Side-chain swaps in a minibinder against a Ferroglobus DsrE family protein

The binder covered a mixed surface on its target, a DsrE family protein from Ferroglobus. Much of that surface was hydrophobic, built from helices and neighbouring strands, with polar and charged loop residues along one edge. All structures and outcomes described here came from model predictions, not from experiments.

Target sequence: MAEKKLVFVLSKGLNYPDIARTTLMLAALSANLGIKTTVFCFQDGVEIMVKGALDKEEVKPGVPTIRQRLNEAIEAGVKIYVCSQTLVVRKIKEEDIIDEVEVAGAATFIYLALEADKVICIG

Starting binder, 65 residues: QNAMEVALEIAREFKEGGEREVVDELADIFMMLLMRSEDGEITEAEAIAEMREHRRKAREYVRSH

This is the structural model for those sequences.
């Protein structure tokens, strides 16, 4: 049977934490079900991958954090890319991006999306 | 039909046609349109219209080869 592939688009971060958490949680679930799973980050979704950015997240008892959901997705084997165009526009240096994610351009996204069974955009 | 779906539909057309350089160029353009739409600089309908205009131009280019 052919391997199933999903691409999740993440364009929200600390500005819409519910969307960011849900995207990462569903990506982790997908990977844990054996689906080849990618998260591709744009705009504010790139900014949460900057070293130290999630240190600013407020921790509320009983509420999962974006950091927790991100760690779960990484541990599940989700491949995470950050948009190189966003880095340029927002003047973010590649060296400031966490080691667990990969920088990729628009063509990489398009070919990943065309190969995927579904592209999922939440929010 | 949303802007992401339109972008991928157009990209698939040229990928299936073997036009790798066209796909690469359209990818850059569509990424910027999607980001501008997300930021509210343009509406989703405007982004889609621009994508379709680029499809028309790309089709013309391919036919002229």
């Amino acid at each position: 049977m052919a391997e199933k592939k999903l691409v999740f688009v993440l364009s929200k971060g600390l500005n819409y934490p519910d969307i960011a958490r849900t995207t990462l949680m569903l990506a982790a679930l997908s990977a844990n079900l054996g689906i080849k799973t990618t998260v591709f980050c744009f705009q504010d979704g790139v900014e949460i991958m900057v070293k130290g950015a999630l240190d600013k997240e407020e921790v509320k008892p009983g509420v999962p954090t974006i950091r927790q959901r991100l760690n779960e997705a990484i541990e599940a084997g989700v491949k995470i890319y950050v948009c190189s165009q966003t880095l340029v526009v927002r003047k973010i240096k590649e060296e400031d991006i966490i080691d667990e994610v990969e920088v990729a351009g628009a063509a990489t996204f398009i070919y990943l999306a065309l190969e995927a069974d579904k592209v999922i955009c939440i929010g | 039909q949303n802007a992401m779906e339109v972008a991928l539909e157009i990209a698939r057309e040229f990928k299936e046609g073997g036009e790798r350089e066209v796909v690469d160029e359209l990818a850059d353009i569509f990424m910027m349109l999607l980001m501008r739409s997300e930021d509210g600089e343009i509406t989703e309908a405007e982004a889609i219209a621009e994508m379709r205009e680029h499809r028309r131009k790309a089709r013309e280019y391919v036919r002229s080869h």

The starting binder lay against the target with two helices. From helix 1, Met4, Leu8, Arg12 and Lys15 reached a stretch of the target running from Phe109 to Cys121. Helix 2 ran from the target's Tyr111, past Ala106 and Gln85, to the loop residues Ser11, Lys12 and Gln43. This design was the first lead, and each candidate was made from the current lead and compared with it.

Candidate 1. The swaps M32N and S37D, both in helix 2, were together predicted to stabilize the complex. The binder's Met32 had rested against the target's Gln85, whereas the shorter, polar Asn32 only grazed it. Position 37 made no lasting contact with the target as either serine or aspartate. An amide may suit a polar neighbour better than methionine does, but no new contact accounted for the gain, and neither swap could be credited alone. Both were carried forward.

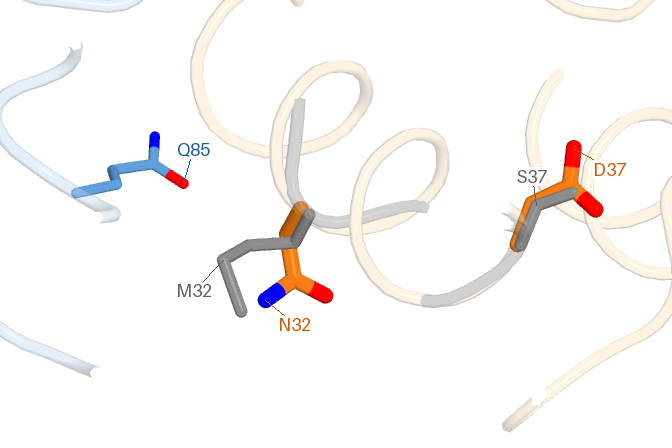
The M32N and S37D swaps with the target's Gln85, showing old side chains in gray, new ones in orange and target residues in blue. In every panel, a dashed line is a polar contact in that particular model; a bond that most other predictions lack is treated as absent in the text.

Candidate 2. With K15Y, in helix 1, the design ranked higher. The binder's Lys15 had lain against the target's Tyr111 and Leu114, and Tyr15 kept the same partners, although the binder's Leu8 lost touch with Leu114. A tyrosine ring offers these side chains a broader, more rigid surface than lysine does, while its hydroxyl keeps the tip polar. That combination may have suited the spot. The swap became part of the current lead.

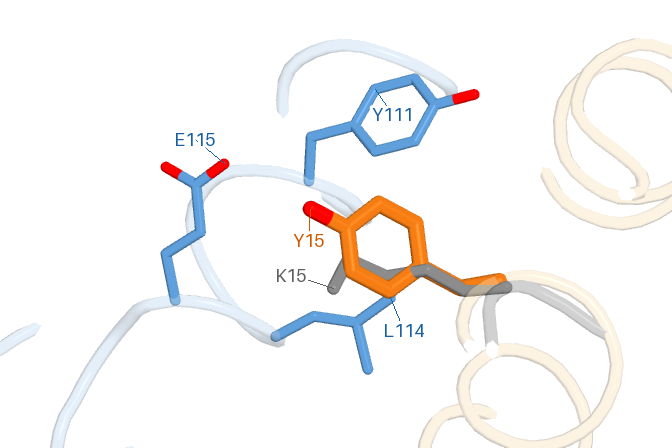
The K15Y swap with the target's Tyr111, Leu114 and Glu115.

Candidate 3. Pairing R12M in helix 1 with M31H in helix 2 gave a large predicted loss. The model could no longer place the binder with confidence, so there were no new contacts to read. In the current lead, Arg12 had leaned on the target's Leu114 and hydrogen-bonded to its backbone, a bond that methionine's side chain cannot donate. Met31 had sat among the target's Phe42, Cys83, Gln85, Ala106 and Phe109, a mostly nonpolar pocket that might accept a rigid, polar histidine poorly. Either swap could have been responsible, and both were dropped.

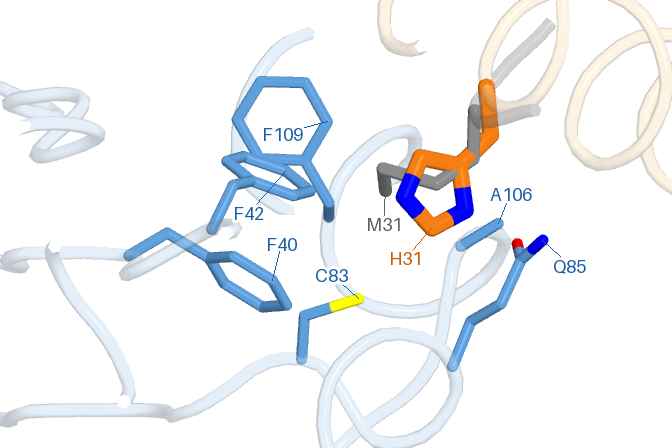
The M31H swap with the target's Phe40, Phe42, Cys83, Gln85, Ala106 and Phe109.

Candidate 4. D28G, in helix 2, made the design more likely to bind, by the model. The binder's Asp28 had shared a backbone hydrogen bond with the target's Gln85, while Gly28 only brushed Gln85 and Ala106. Farther along the helix, the binder's Met35 gained contact with the target's Val89, and Glu38 with Phe42 and Gln43. Glycine usually carries a cost in a helix, but removing the side chain may have let this one settle more snugly against the target. The current lead now held M32N, S37D, K15Y and D28G.

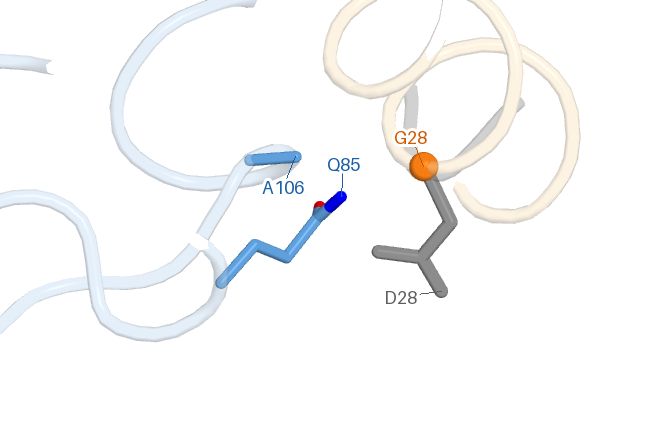
The D28G swap with the target's Gln85 and Ala106.

Candidate 5. Two swaps in helix 2, L34F and E38N, were predicted to destabilize the complex substantially. The binder's Leu34 had only skimmed the target's Phe42, and Phe34 did no more than skim Phe109. Glu38 had hydrogen-bonded to the target's Ser11, formed a salt bridge with Lys12, and lain against Phe42 and Gln43. The shorter, neutral Asn38 hydrogen-bonded to Lys12 and Gln43 but could not keep the salt bridge. Elsewhere, the binder's Met4 gained the target's Val119, Met35 lost Val89, and Asp39 lost its salt bridge with Arg90. Weaker charge pairing was a plausible cause, though the swaps were not separated. Neither was kept.

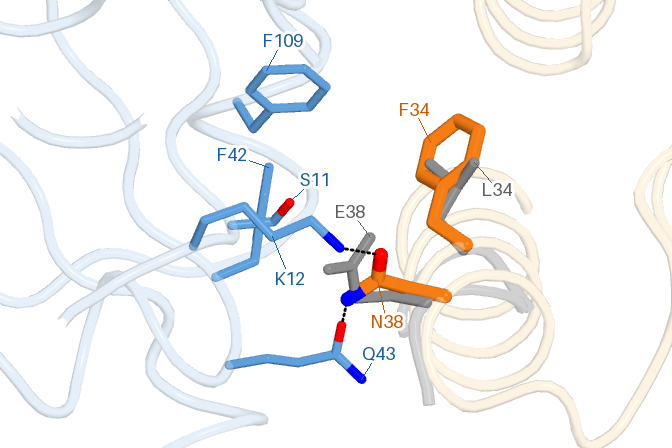
The E38N and L34F swaps with the target's Ser11, Lys12, Phe42, Gln43 and Phe109.

Candidate 6. The design carrying M35H, in helix 2, ranked far lower. The binder's Met35 had nestled among the target's Phe42, Gln43, Gln85 and Val89, with a backbone hydrogen bond to Gln43. His35 kept the Phe42 and Gln43 interactions and added a hydrogen bond to Thr86, but no longer lay against Gln85 or Val89. The salt bridge from the binder's Asp39 to the target's Arg90 also went, as did the contact from Met4 to Cys121. A new hydrogen bond apparently could not replace the fit of a long, flexible, nonpolar chain. Met35 was retained.

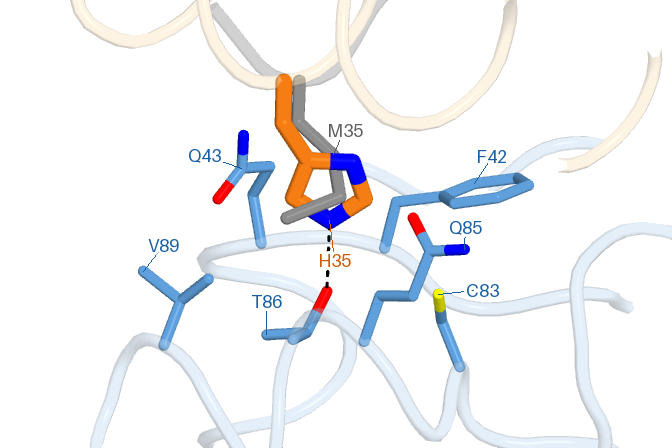
The M35H swap with the target's Phe42, Gln43, Cys83, Gln85, Thr86 and Val89.

Candidate 7. L8M in helix 1, combined with D39E in helix 2, left the design much less likely to bind, by the model. The binder's Leu8 had contacted the target's Ala113 and Val119, and Met8 traded Val119 for Leu114. Glu39 preserved Asp39's hydrogen bond to the target's Gln43 and salt bridge with Arg90, and also rested against Gln43. However, the binder's Ala27 lost the target's Ala107, and Met35 lost Phe42 and Val89 while picking up Thr86. These chemically mild swaps may have nudged helix 2 out of its seat, but their shares in the result were unknown. Both were discarded.

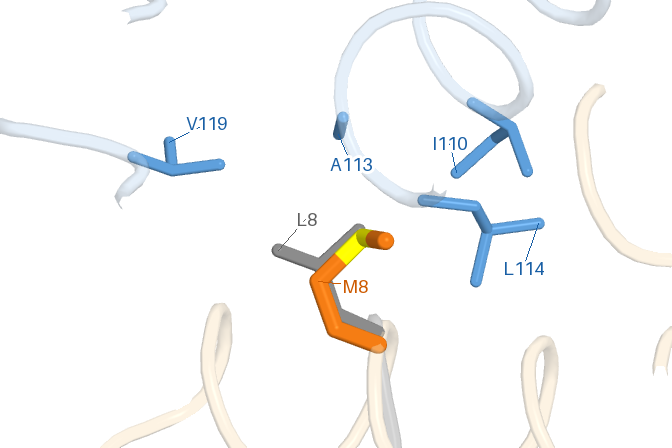
The L8M swap with the target's Ile110, Ala113, Leu114 and Val119.

Candidate 8. A large predicted loss followed when L8M in helix 1 was joined by M35G in helix 2. No reliable arrangement of the complex emerged. Glycine removed the side chain that had spanned the target's Phe42, Gln43, Gln85 and Val89, and it may also have loosened the helix. That would fit the result for M35H, but L8M had altered the residue facing the target's Ala113 and Val119 as well, so the loss could not be assigned to M35G alone. The current lead was unchanged.

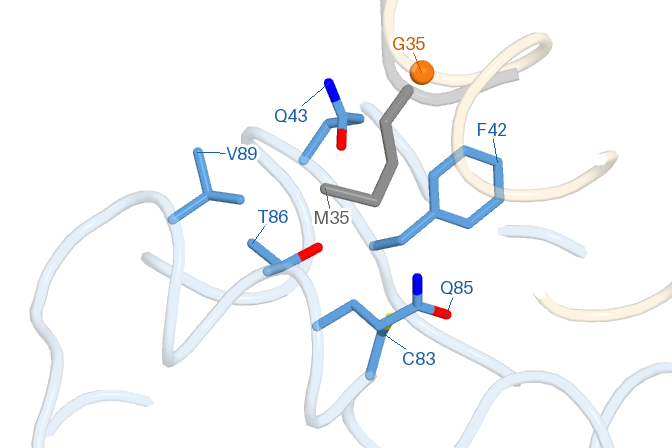
The M35G swap with the target's Phe42, Gln43, Cys83, Gln85, Thr86 and Val89.

Candidate 9. A27V, in helix 2, was predicted to destabilize the complex severely. The binder's Ala27 had fitted against the target's Ala106, Ala107 and Ile110, and with valine the model found no dependable binding position. Alanines facing each other let helices come very close. Valine's branched side chain probably needed more room than this junction offered, and it is also less comfortable in a helix. Ala27 stayed.

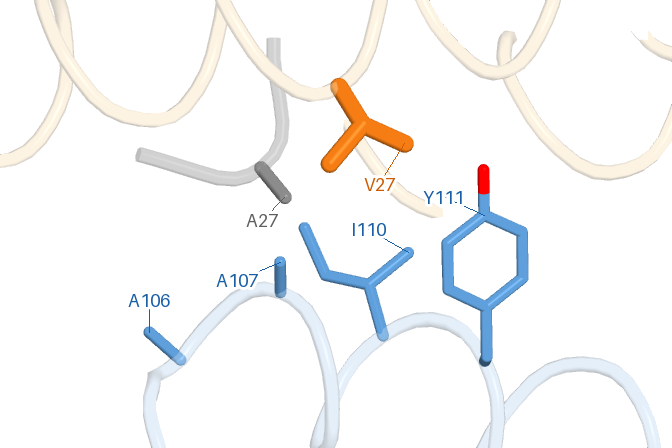
The A27V swap with the target's Ala106, Ala107, Ile110 and Tyr111.

Candidate 10. After E38H, in helix 2, the design ranked well below the current lead. The binder's His38 still touched the target's Gln43, but Glu38's hydrogen bond to Ser11, salt bridge with Lys12 and contact with Phe42 were all gone. Histidine has no negative charge to offer a lysine. Because this swap came alone, it supported the inference from candidate 5 that these loops favored a carboxylate. Glu38 was kept.

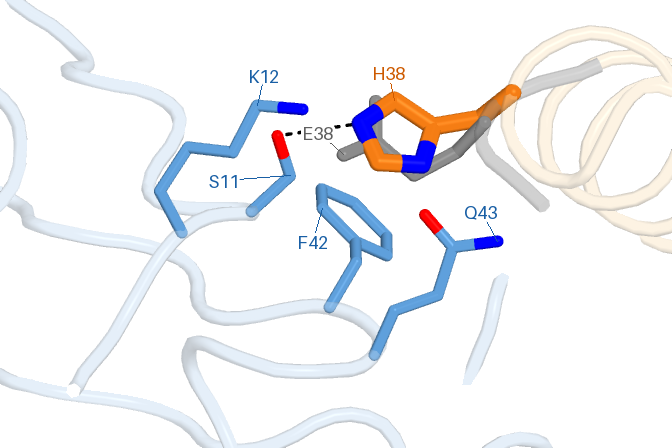
The E38H swap with the target's Ser11, Lys12, Phe42 and Gln43.

Candidate 11. Together, R20F and M31E in helix 2 made the design far less likely to bind, by the model. Position 20 of the binder made only glancing contact with the target's Tyr111, whether as arginine or phenylalanine. Glu31 kept Met31's contacts with the target's Phe42, Gln85 and Ala106 but lost Phe40, Cys83 and Phe109. The binder's Met4, Met35 and Glu38 also lost contact with Cys121, Phe42 and Ser11, respectively. Placing a charge in a largely hydrophobic pocket seemed the likelier cause, although R20F could not be excluded. Neither swap went forward.

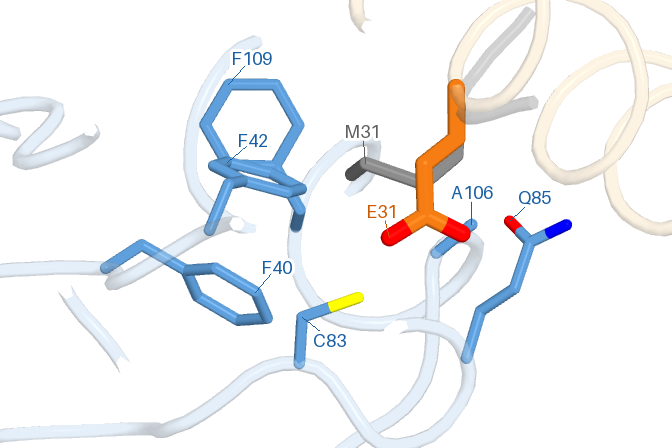
The M31E swap with the target's Phe40, Phe42, Cys83, Gln85, Ala106 and Phe109.

Candidate 12. The helix 1 swap A11G brought a steep predicted loss. The binder's Ala11 had lightly touched the target's Ile110 and Leu114, and Gly11 grazed only Leu114. The binder's Tyr15 gained a hydrogen bond to the target's Glu115, but Met35 lost Val89 and Glu38 no longer lay against Ser11 or Phe42. The small local change did little to explain so large an effect. Glycine may have made helix 1 less stable and disturbed how the binder sat. The swap was set aside.

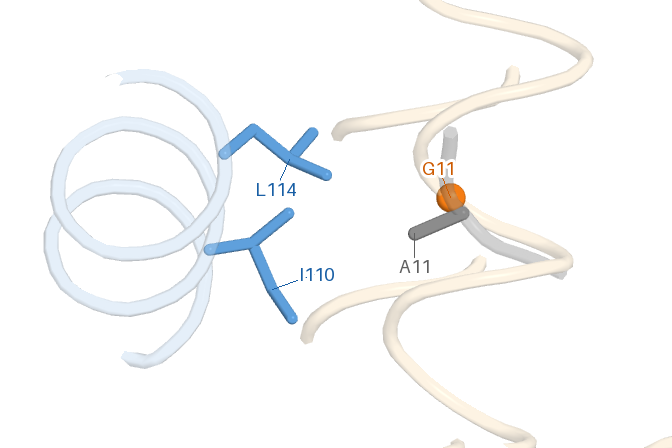
The A11G swap with the target's Ile110 and Leu114.

Candidate 13. R12I, in helix 1, was predicted to destabilize the complex greatly. The model could not settle on a trustworthy placement for the binder. Arg12 had both lain along the target's Leu114 and hydrogen-bonded to its backbone, and an isoleucine side chain could offer only the nonpolar part. The methionine in candidate 3 had the same limitation, which suggested that this position needed a long side chain ending in a hydrogen-bond donor. Arg12 remained.

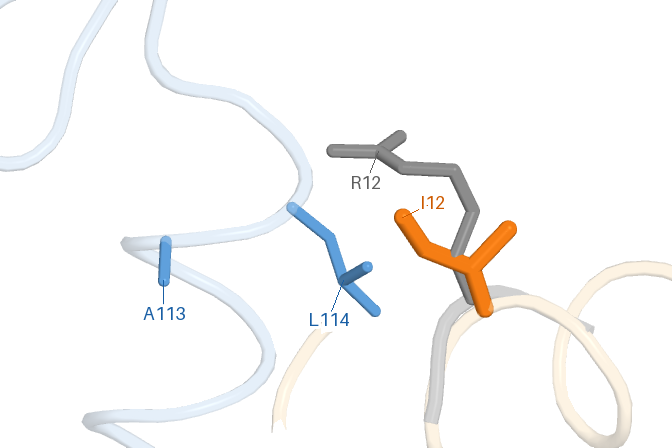
The R12I swap with the target's Ala113 and Leu114.

Candidate 14. With Y15F, in helix 1, the design ranked much lower. The binder's Phe15 met the target's Tyr111 and Leu114 just as Tyr15 had. The differences lay farther off, where Met4 lost the target's Cys121 and Glu38 no longer rested on Ser11 or Phe42. Only a hydroxyl had been removed, so a ring alone was evidently not enough. The polar tip may have suited the solvent or the target's nearby Glu115, but the current lead showed no steady bond to that residue, and the contacts left the result unexplained. Tyr15 was preserved.

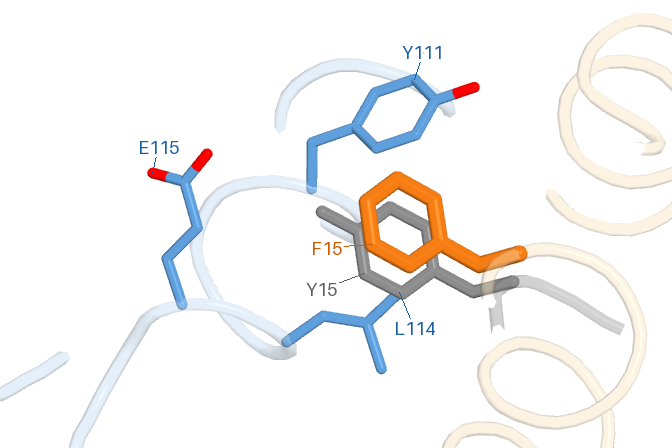
The Y15F swap with the target's Tyr111, Leu114 and Glu115.

Candidate 15. Y15Q in helix 1 and E38A in helix 2 jointly produced a large predicted loss. The binder's Gln15 kept contact with the target's Leu114 but not with Tyr111. Ala38 only brushed Gln43, giving up Glu38's interactions with the target's Ser11, Lys12 and Phe42. Between these positions, the binder's Met31 lost Cys83 and Gln85, and Met35 lost Val89. Both ends of the interface appeared to have loosened, in line with earlier results at each position, though the two effects could not be told apart. Neither swap was adopted.

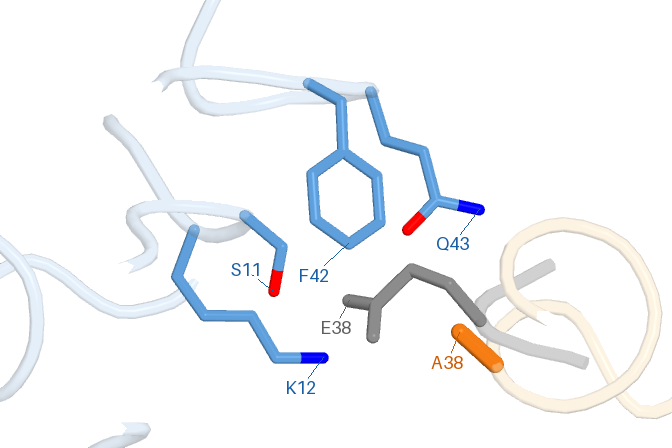
The E38A swap with the target's Ser11, Lys12, Phe42 and Gln43.

Candidate 16. L34I, in helix 2, left the design much less likely to bind, by the model. The binder's Leu34 had just reached the target's Phe42, and Ile34 made no consistent contact. The binder's Met4, Met35 and Glu38 also stopped resting against the target's Cys121, Val89 and Ser11, respectively. So faint a direct contact hardly explained the result. With phenylalanine also having appeared here in a lower-ranked design, leucine's particular shape may have helped to hold the binder's helices in position. Leu34 was left in place.

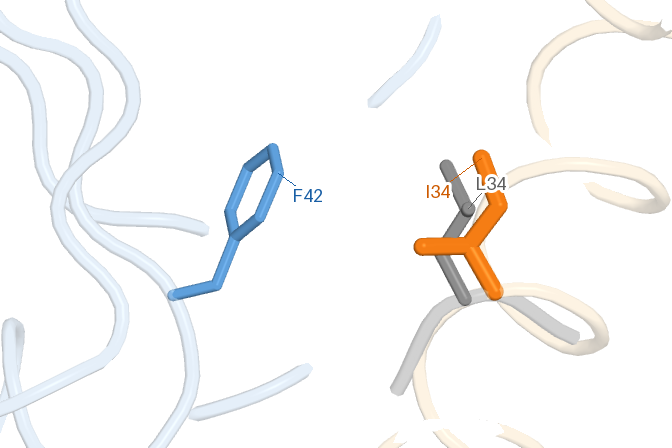
The L34I swap with the target's Phe42.

The best design overall was candidate 4, which carried K15Y, D28G, M32N and S37D. It ranked far higher than the starting binder, and the model was confident in its interface.

Final binder: QNAMEVALEIAREFYEGGEREVVDELAGIFMNLLMRDEDGEITEAEAIAEMREHRRKAREYVRSH

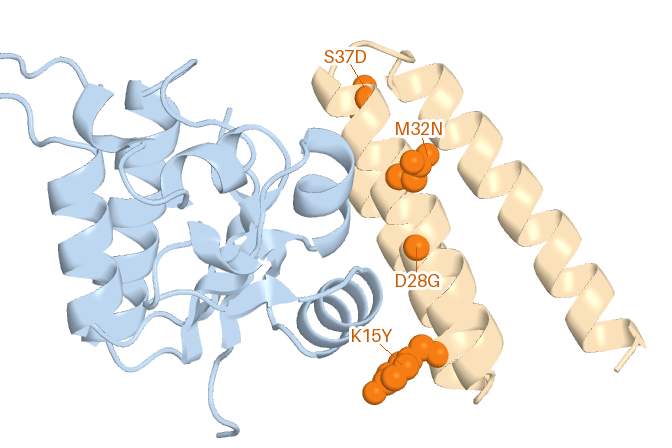
The whole final complex, with the target in pale blue, the binder in pale orange and the side chains that differ from the start as orange spheres.

The predictions favored a binder with a flexible hydrophobic centre and polar anchors at both ends. At the centre, Met31 filled the pocket around the target's Phe40, Phe42, Cys83, Ala106 and Phe109, and Met35 reached from Phe42 to Val89. Beside them, the predictions favored very small residues, with Ala27 against the target's Ala106, Ala107 and Ile110, and Gly28 near Gln85. The binder's Met4 and Leu8 extended the nonpolar cover over the target's Phe109, Ala113, Val119 and Cys121.

At one end, the model preferred the binder's Arg12 for its bond to the backbone of the target's Leu114, and a ring with a hydroxyl at position 15, against Tyr111 and Leu114. The binder's Val23 and Asp24 also engaged Tyr111, the latter through a hydrogen bond. At the other end, it favored acidic side chains, with Glu38 meeting the target's Ser11 and Lys12, and Asp39 meeting Gln43 and Arg90.

The predictions argued against extra bulk at binder position 27, histidine at 35, a purely nonpolar side chain at 12 or 15, and loss of the negative charge at 38. Polar residues at 31, methionine at 8 and glutamate at 39 were also suspect, although they were only tried alongside other swaps. Ala11 and Leu34 were best left alone, since even modest swaps at these lightly contacting positions brought large predicted losses.